# Shaping a minibinder for a UBA/TS-N domain protein

A serine sits on a helix of our target, a small polar residue at the edge of a hydrophobic patch, with acidic side chains nearby. The target is a UBA/TS-N domain protein from Strongyloidea, and the sequence here may be just one domain of it.

Target sequence: MAIAFGGAMPSGSGRSGTSTTSRPASLVPTPPPAAAAPEPNADHILQLRYRFASQLVQLNEFGFTDEAANLTVLESCDGNVEVALDLLIAMREGI

Facing it is a helical minibinder of 73 residues.

Starting binder: SSSDDIDEQLIKILIEKIKKLLKEKKETKDAGEREKIIRKIREYLPMFKRLVVRNGNKEGAELYREFEKAANS

Modelled complex:
Amino acid sequence: MAIAFGGAMPSGSGRSGTSTTSRPASLVPTPPPAAAAPEPNADHILQLRYRFASQLVQLNEFGFTDEAANLTVLESCDGNVEVALDLLIAMREGI
Amino acid sequence: SSSDDIDEQLIKILIEKIKKLLKEKKETKDAGEREKIIRKIREYLPMFKRLVVRNGNKEGAELYREFEKAANS
């Protein structure tokens, strides 16, 4: 259906549940989740928090509460809390 | 940025820790203590590799190869 110049405003986002979706299957399958070039900042940090949630708790219990440093170290050591603690302690001491 | 500073600090710390462990490995005669030292080195090596590659640190990448050889010898 071509929308004529300035004609009706297709205000409906489509007819929820009508056969209007029959063919075009508005499945532009989720405009691809930008997997090719995700914004590395926010989504990456959320993924790291989820991935290392228990390790973050452990580091906090030892007094390391700088989340950015914790996540950077944990990502680099693949979640090995013992290694992360060793390194965070060394960073605190400036060695 | 804070992340780049952290990476650089981690690389320096890891170089010193791995060098110290490799020295201790060579000086340690007890097989059980040597195995603990080797195990610790092997905990650090993957992280060190990841950091030097991520940061394009060519000198660190060469050190990684030397460290890996020394840990396996």

Every structure and outcome we discuss is computed, and none comes from an experiment.

Let's get our bearings. The binder's first helix lays I6, L10, I13, L14 and K17 across a patch that includes the target's V73, L87, A90 and M91. Its second helix surrounds that serine, target S76, with M47, R50, L51 and R54, and points K40, E43 and Y44 toward the target's E82, V83 and D86. Each design makes one or more swaps in the best binder so far, which we call the template, and is compared with it.

## Around the serine and the hydrophobic patch

We begin with R50M, and computed binding goes down. The arginine, on helix 2, rests against target S76 and hydrogen bonds to its backbone. Methionine still touches the serine, but its side chain cannot donate a hydrogen bond, which probably explains the loss.

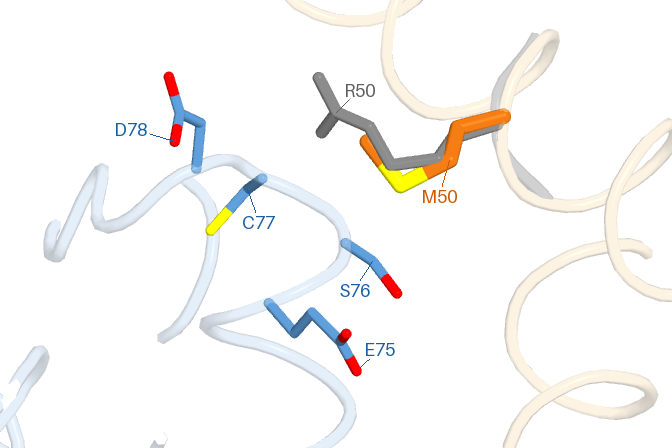
R50M beside target E75, S76, C77 and D78, with the old side chain in gray, the new one in orange and target residues in blue. These views use one predicted model apiece and draw its polar contacts as dashes; the text follows the consensus of the predictions, so the two can differ.

Next door, L51A gives a poorer predicted binder. Leucine reaches target S76, whereas alanine makes no lasting contact. A lone methyl group seems too short to cover this part of the surface.

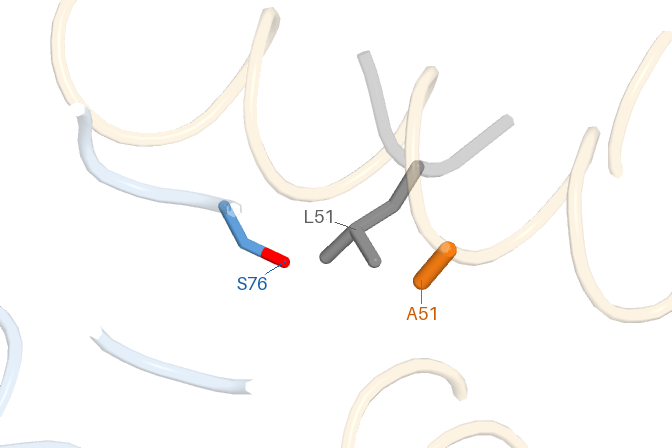
L51A shown with target S76.

Now we change two helices at once with I13V+Y44H, which is predicted to impair binding. On helix 1, valine keeps the contact with target A90 but trades M91 for L87. On helix 2, histidine does what tyrosine does, touching target V83 and hydrogen bonding to D86. Both side chains are smaller and may fit less snugly, but we cannot separate their effects.

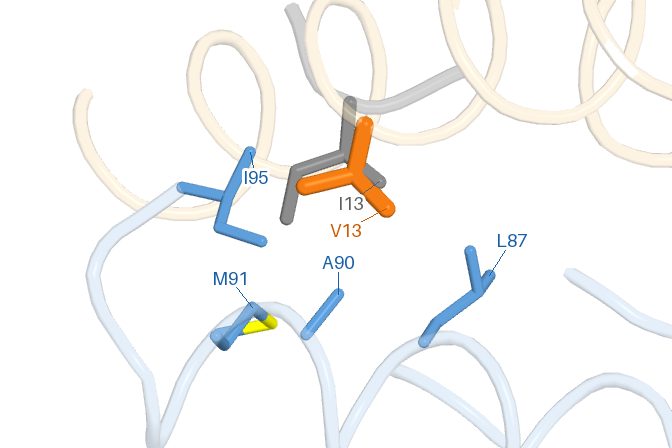
I13V among target L87, A90, M91 and I95.

What about L51P? It is predicted to be harmful. Proline only grazes target S76, and the binder's Y44 loses touch with target V83. Proline also lacks the backbone NH that a helix relies on, so it may distort helix 2.

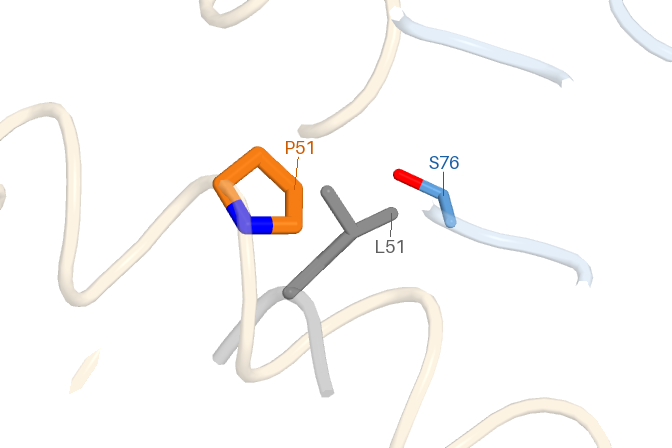
L51P shown with target S76.

With E43G+M47L, both on helix 2, computed binding falls. Glycine removes a negative charge near target E82, but it offers no contact and tends to loosen helices. Leucine keeps methionine's contacts with target S76 and C77 while losing V73 and L87, and the binder's R50 loses its hydrogen bond. Either swap could be responsible.

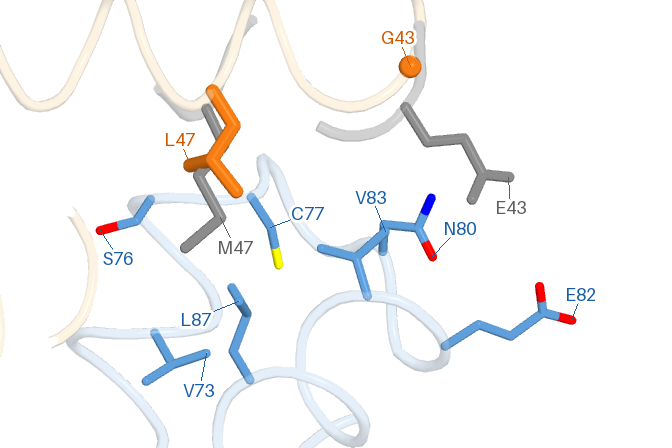
E43G+M47L with target V73, S76, C77, N80, E82, V83 and L87.

The pair Q9M+L51N makes a poorer predicted binder. On helix 1, methionine settles against target M91, which glutamine only brushes, although the binder's L10 loses its own contact there. Asparagine replaces leucine's packing against target S76 with a hydrogen bond. The new contacts apparently fail to make up for the old ones.

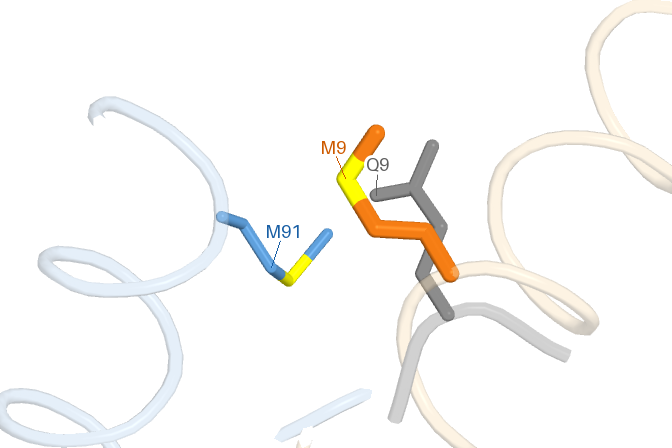
Q9M next to target M91.

We return to the arginine with R50Q, which is predicted to impair binding. Glutamine can donate a hydrogen bond, yet here it only skims target E75 and S76. Taken with the methionine result, this suggests that the position needs both reach and a polar tip.

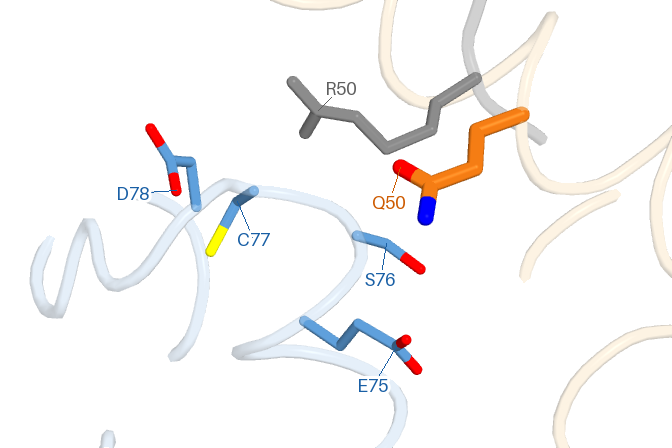
R50Q beside target E75, S76, C77 and D78.

Near the start of helix 1 we have I6V, and computed binding drops. Isoleucine spans target A69, T72 and M91, while valine reaches only M91. No other contact changes, so that one missing carbon probably accounts for the difference.

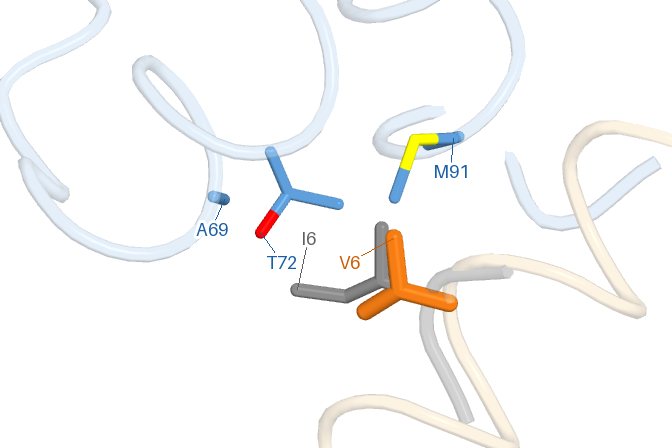
I6V with target A69, T72 and M91.

## The acidic edge

S3I+K40W is predicted to be harmless but brings no gain, so the starting binder remains our template. Binder position 3 stays clear of the target either way. At position 40, lysine's salt bridges to target E82 and D86 give way to a tryptophan lying across E82, V83 and D86, while the binder's K17 pairs with target D86. Added packing may roughly offset the lost interactions.

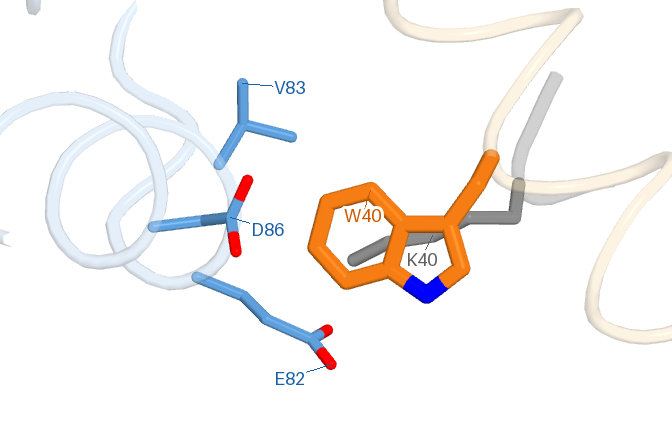
K40W with target E82, V83 and D86.

Next comes E43N, a poorer predicted binder. Glutamate sits close to target E82, so you might expect a neutral residue to relieve repulsion. But asparagine hardly reaches target V83, and the binder's K40 loses its salt bridge to target D86. Perhaps the glutamate helps to position that lysine, one helical turn away.

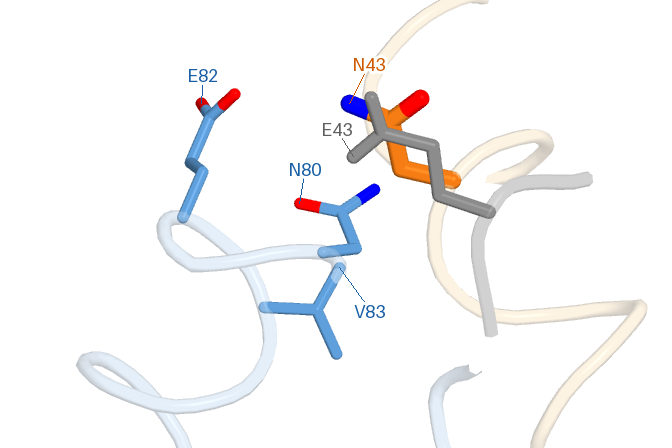
E43N near target N80, E82 and V83.

## The middle of the interface

With L51Q, computed binding goes down. Like asparagine, glutamine hydrogen bonds to target S76, and again the binder's L10 loses target M91. This time the swap comes alone, so we can more safely infer that a hydrogen bond here is a poor exchange for leucine's nonpolar bulk.

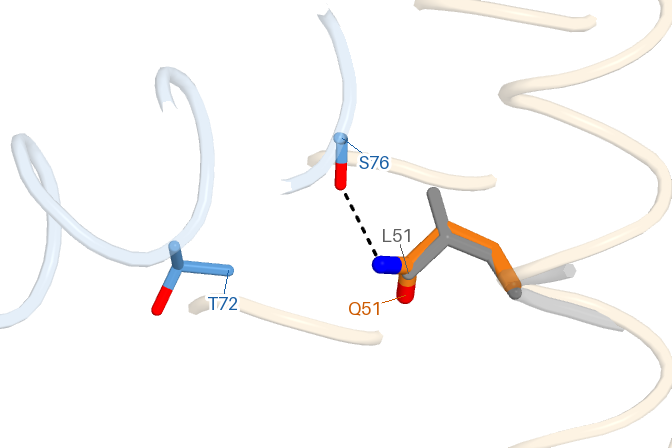
L51Q with target T72 and S76, the old binder overlaid on the new pose.

On helix 1, L10M is predicted to improve binding. Leucine touches target V73, L87 and M91; methionine keeps V73 and L87 and reaches S76 in place of M91. Meanwhile the binder's I13 takes over from K17 in contacting target L87. The longer, flexible chain plausibly fits better between the patch and the serine. This design becomes the template.

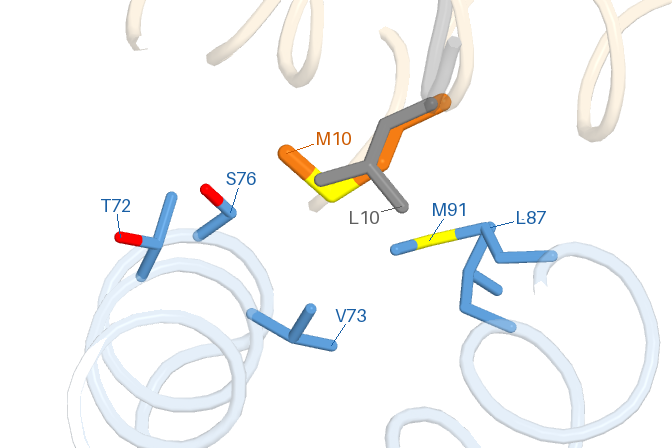
L10M among target T72, V73, S76, L87 and M91.

From there, D7E+R54F gives a far poorer predicted binder. Either acid at position 7, on helix 1, only brushes target T72. On helix 2, phenylalanine loses arginine's hydrogen bond to target S76 and finds no other partner, and the binder's R50 stops packing against that serine. Losing an arginine beside a polar, acidic surface is the likelier cause, though the pair does not isolate it.

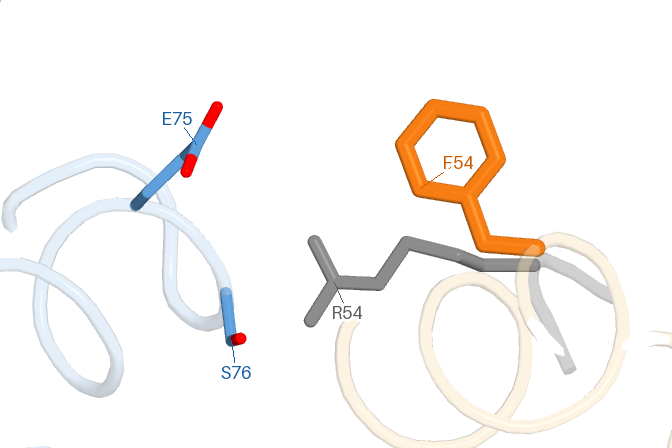
R54F beside target E75 and S76.

Now M10T, and computed binding falls steeply. Threonine retains target L87 but cannot reach V73 or S76 as methionine does. Short, polar and branched near the backbone, it probably leaves the center of the interface underfilled.

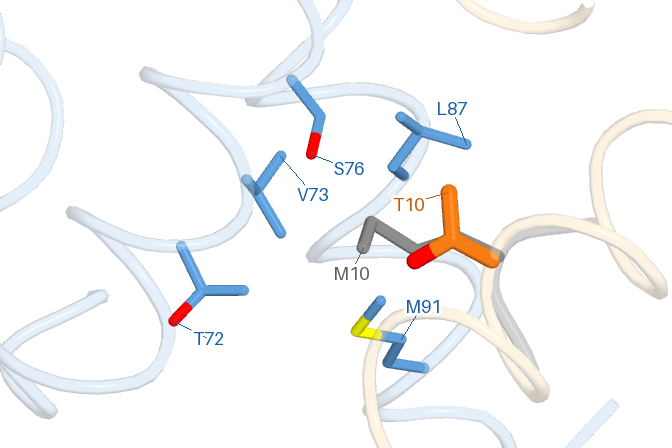
M10T among target T72, V73, S76, L87 and M91.

The combination I13V+R50N is predicted to be harmful. Valine keeps target A90 and M91 but lets go of L87, as does the binder's M10. Asparagine loses arginine's hold on target S76 altogether. That fits the earlier swaps at position 50, although the valine may share the blame.

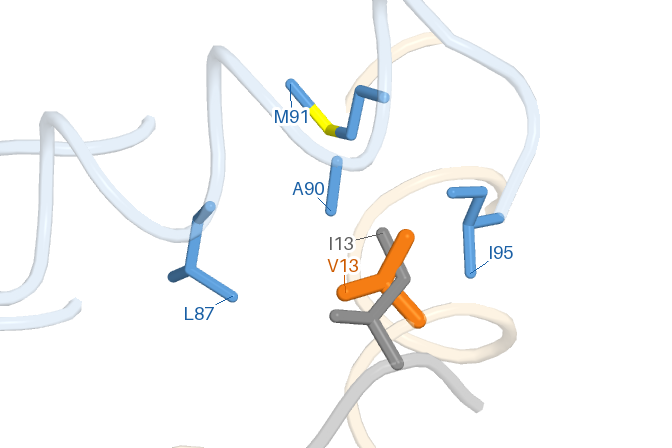
I13V with target L87, A90, M91 and I95.

M47V+Y64F yields a better predicted binder. In this template methionine touches target S76, C77 and L87, and valine keeps only C77. Position 64, on helix 3, is away from the target before and after. The binder's I13 gains target I95, but the contacts do not really explain the result, and neither swap can claim it alone. Both join L10M in the template.

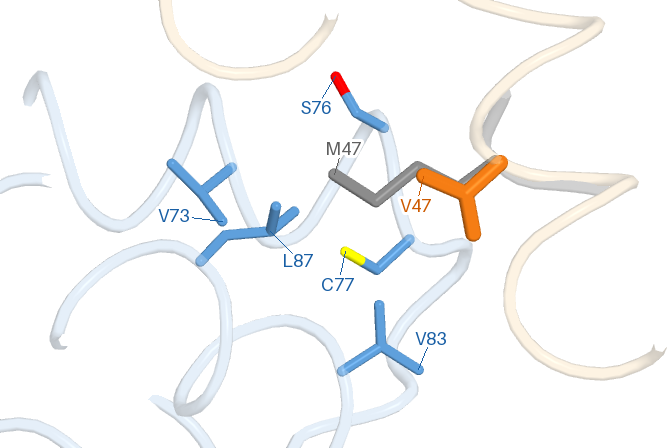
M47V with target V73, S76, C77, V83 and L87.

## The rim and the outer surface

With D7E+E16R, both on helix 1, computed binding goes up. Position 7 still only skims target T72 and S76. At position 16, glutamate has no lasting partner, whereas arginine lies against I95, the last residue of the target chain, and hydrogen bonds to its backbone. The binder's R50 also gains a salt bridge to target E75. The new arginine looks like the main contributor, but we never see it alone. We carry both swaps forward.

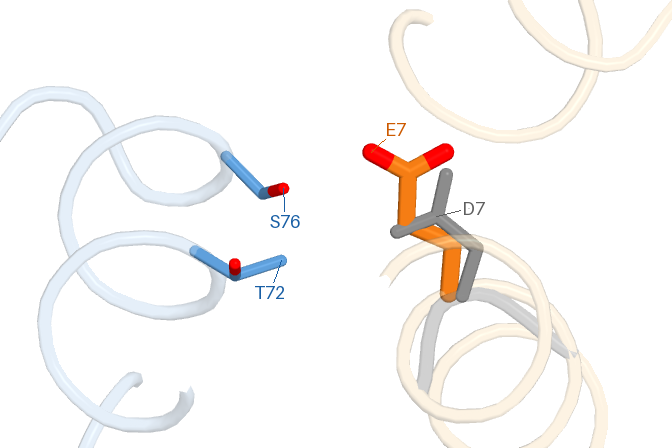
D7E near target T72 and S76.

Toward the binder's C terminus, E68A+S73Q leaves computed binding about the same. Neither position, one on helix 3 and one in the tail, engages the target before or after, which presumably explains the indifference. The template stays as it is.

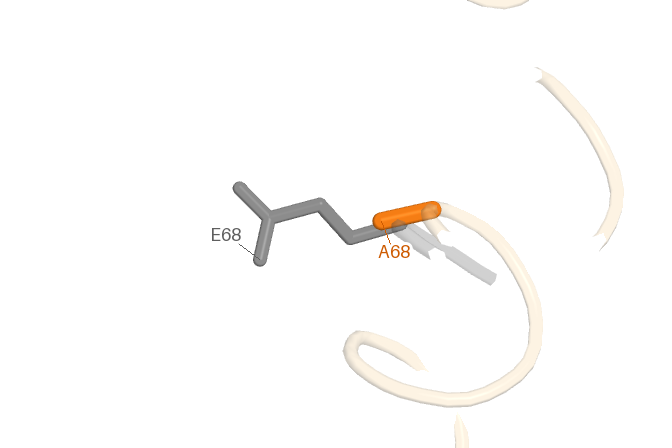
E68A, with no target residue near enough to be drawn.

Q9I+L51S is predicted to impair binding. Glutamine already rests on target M91 in this template, and isoleucine does the same. Serine scarcely reaches target S76, while the binder's R50 shifts its salt bridge from target E75 to D78 and its R54 gains a hydrogen bond to target S76. Given the other swaps at position 51, the missing leucine is the likelier cause.

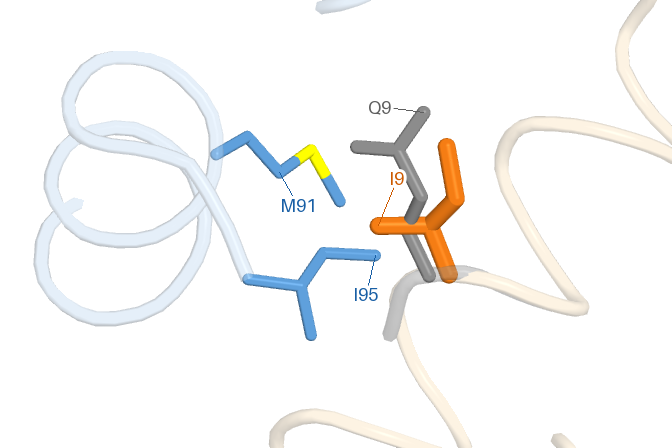
Q9I beside target M91 and I95.

## The whole interface

The best design overall carries D7E+L10M+E16R+M47V+Y64F. It is a far better predicted binder than the start, and its interface is modelled with confidence.

Final binder: SSSDDIEEQMIKILIRKIKKLLKEKKETKDAGEREKIIRKIREYLPVFKRLVVRNGNKEGAELFREFEKAANS

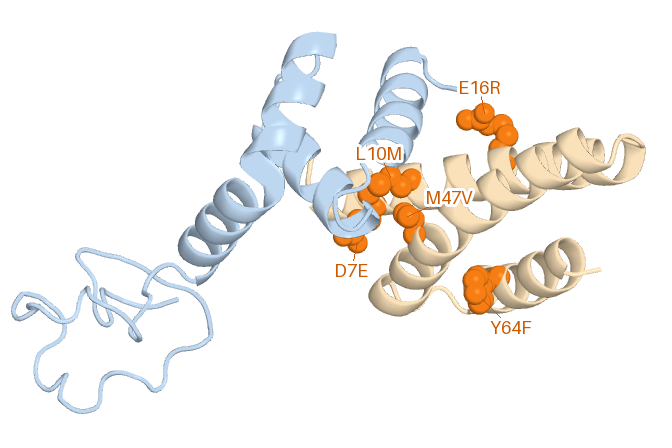
The final complex, with the target in pale blue, the binder in pale orange and the side chains that differ from the start as orange spheres.

So what does this target want? On the binder's first helix, the predictions favor sizeable hydrophobic side chains: isoleucine at 6, methionine at 10, and I13 and L14 over the patch around target L87. Methionine at 10 is the only swap predicted to be helpful in isolation. Arginine at 16 appears to extend the interface to target I95.

On the second helix, they favor leucine at 51 against target S76, flanked by long, positive arginines at 50 and 54 that pair with target E75. Valine is accommodated at 47, over target C77. Along the acidic edge, the binder keeps Y44 bonded to target D86, and E43, which ends up hydrogen bonding to target N80 despite the nearby like charge. Position 40 seems to accept either lysine or tryptophan.

The predictions argue against shortening binder positions 6 and 10, replacing the arginines at 50 and 54, or putting a small, polar or helix-breaking residue at 51. Even against the target's serine, they prefer a well-placed leucine to a new hydrogen bond.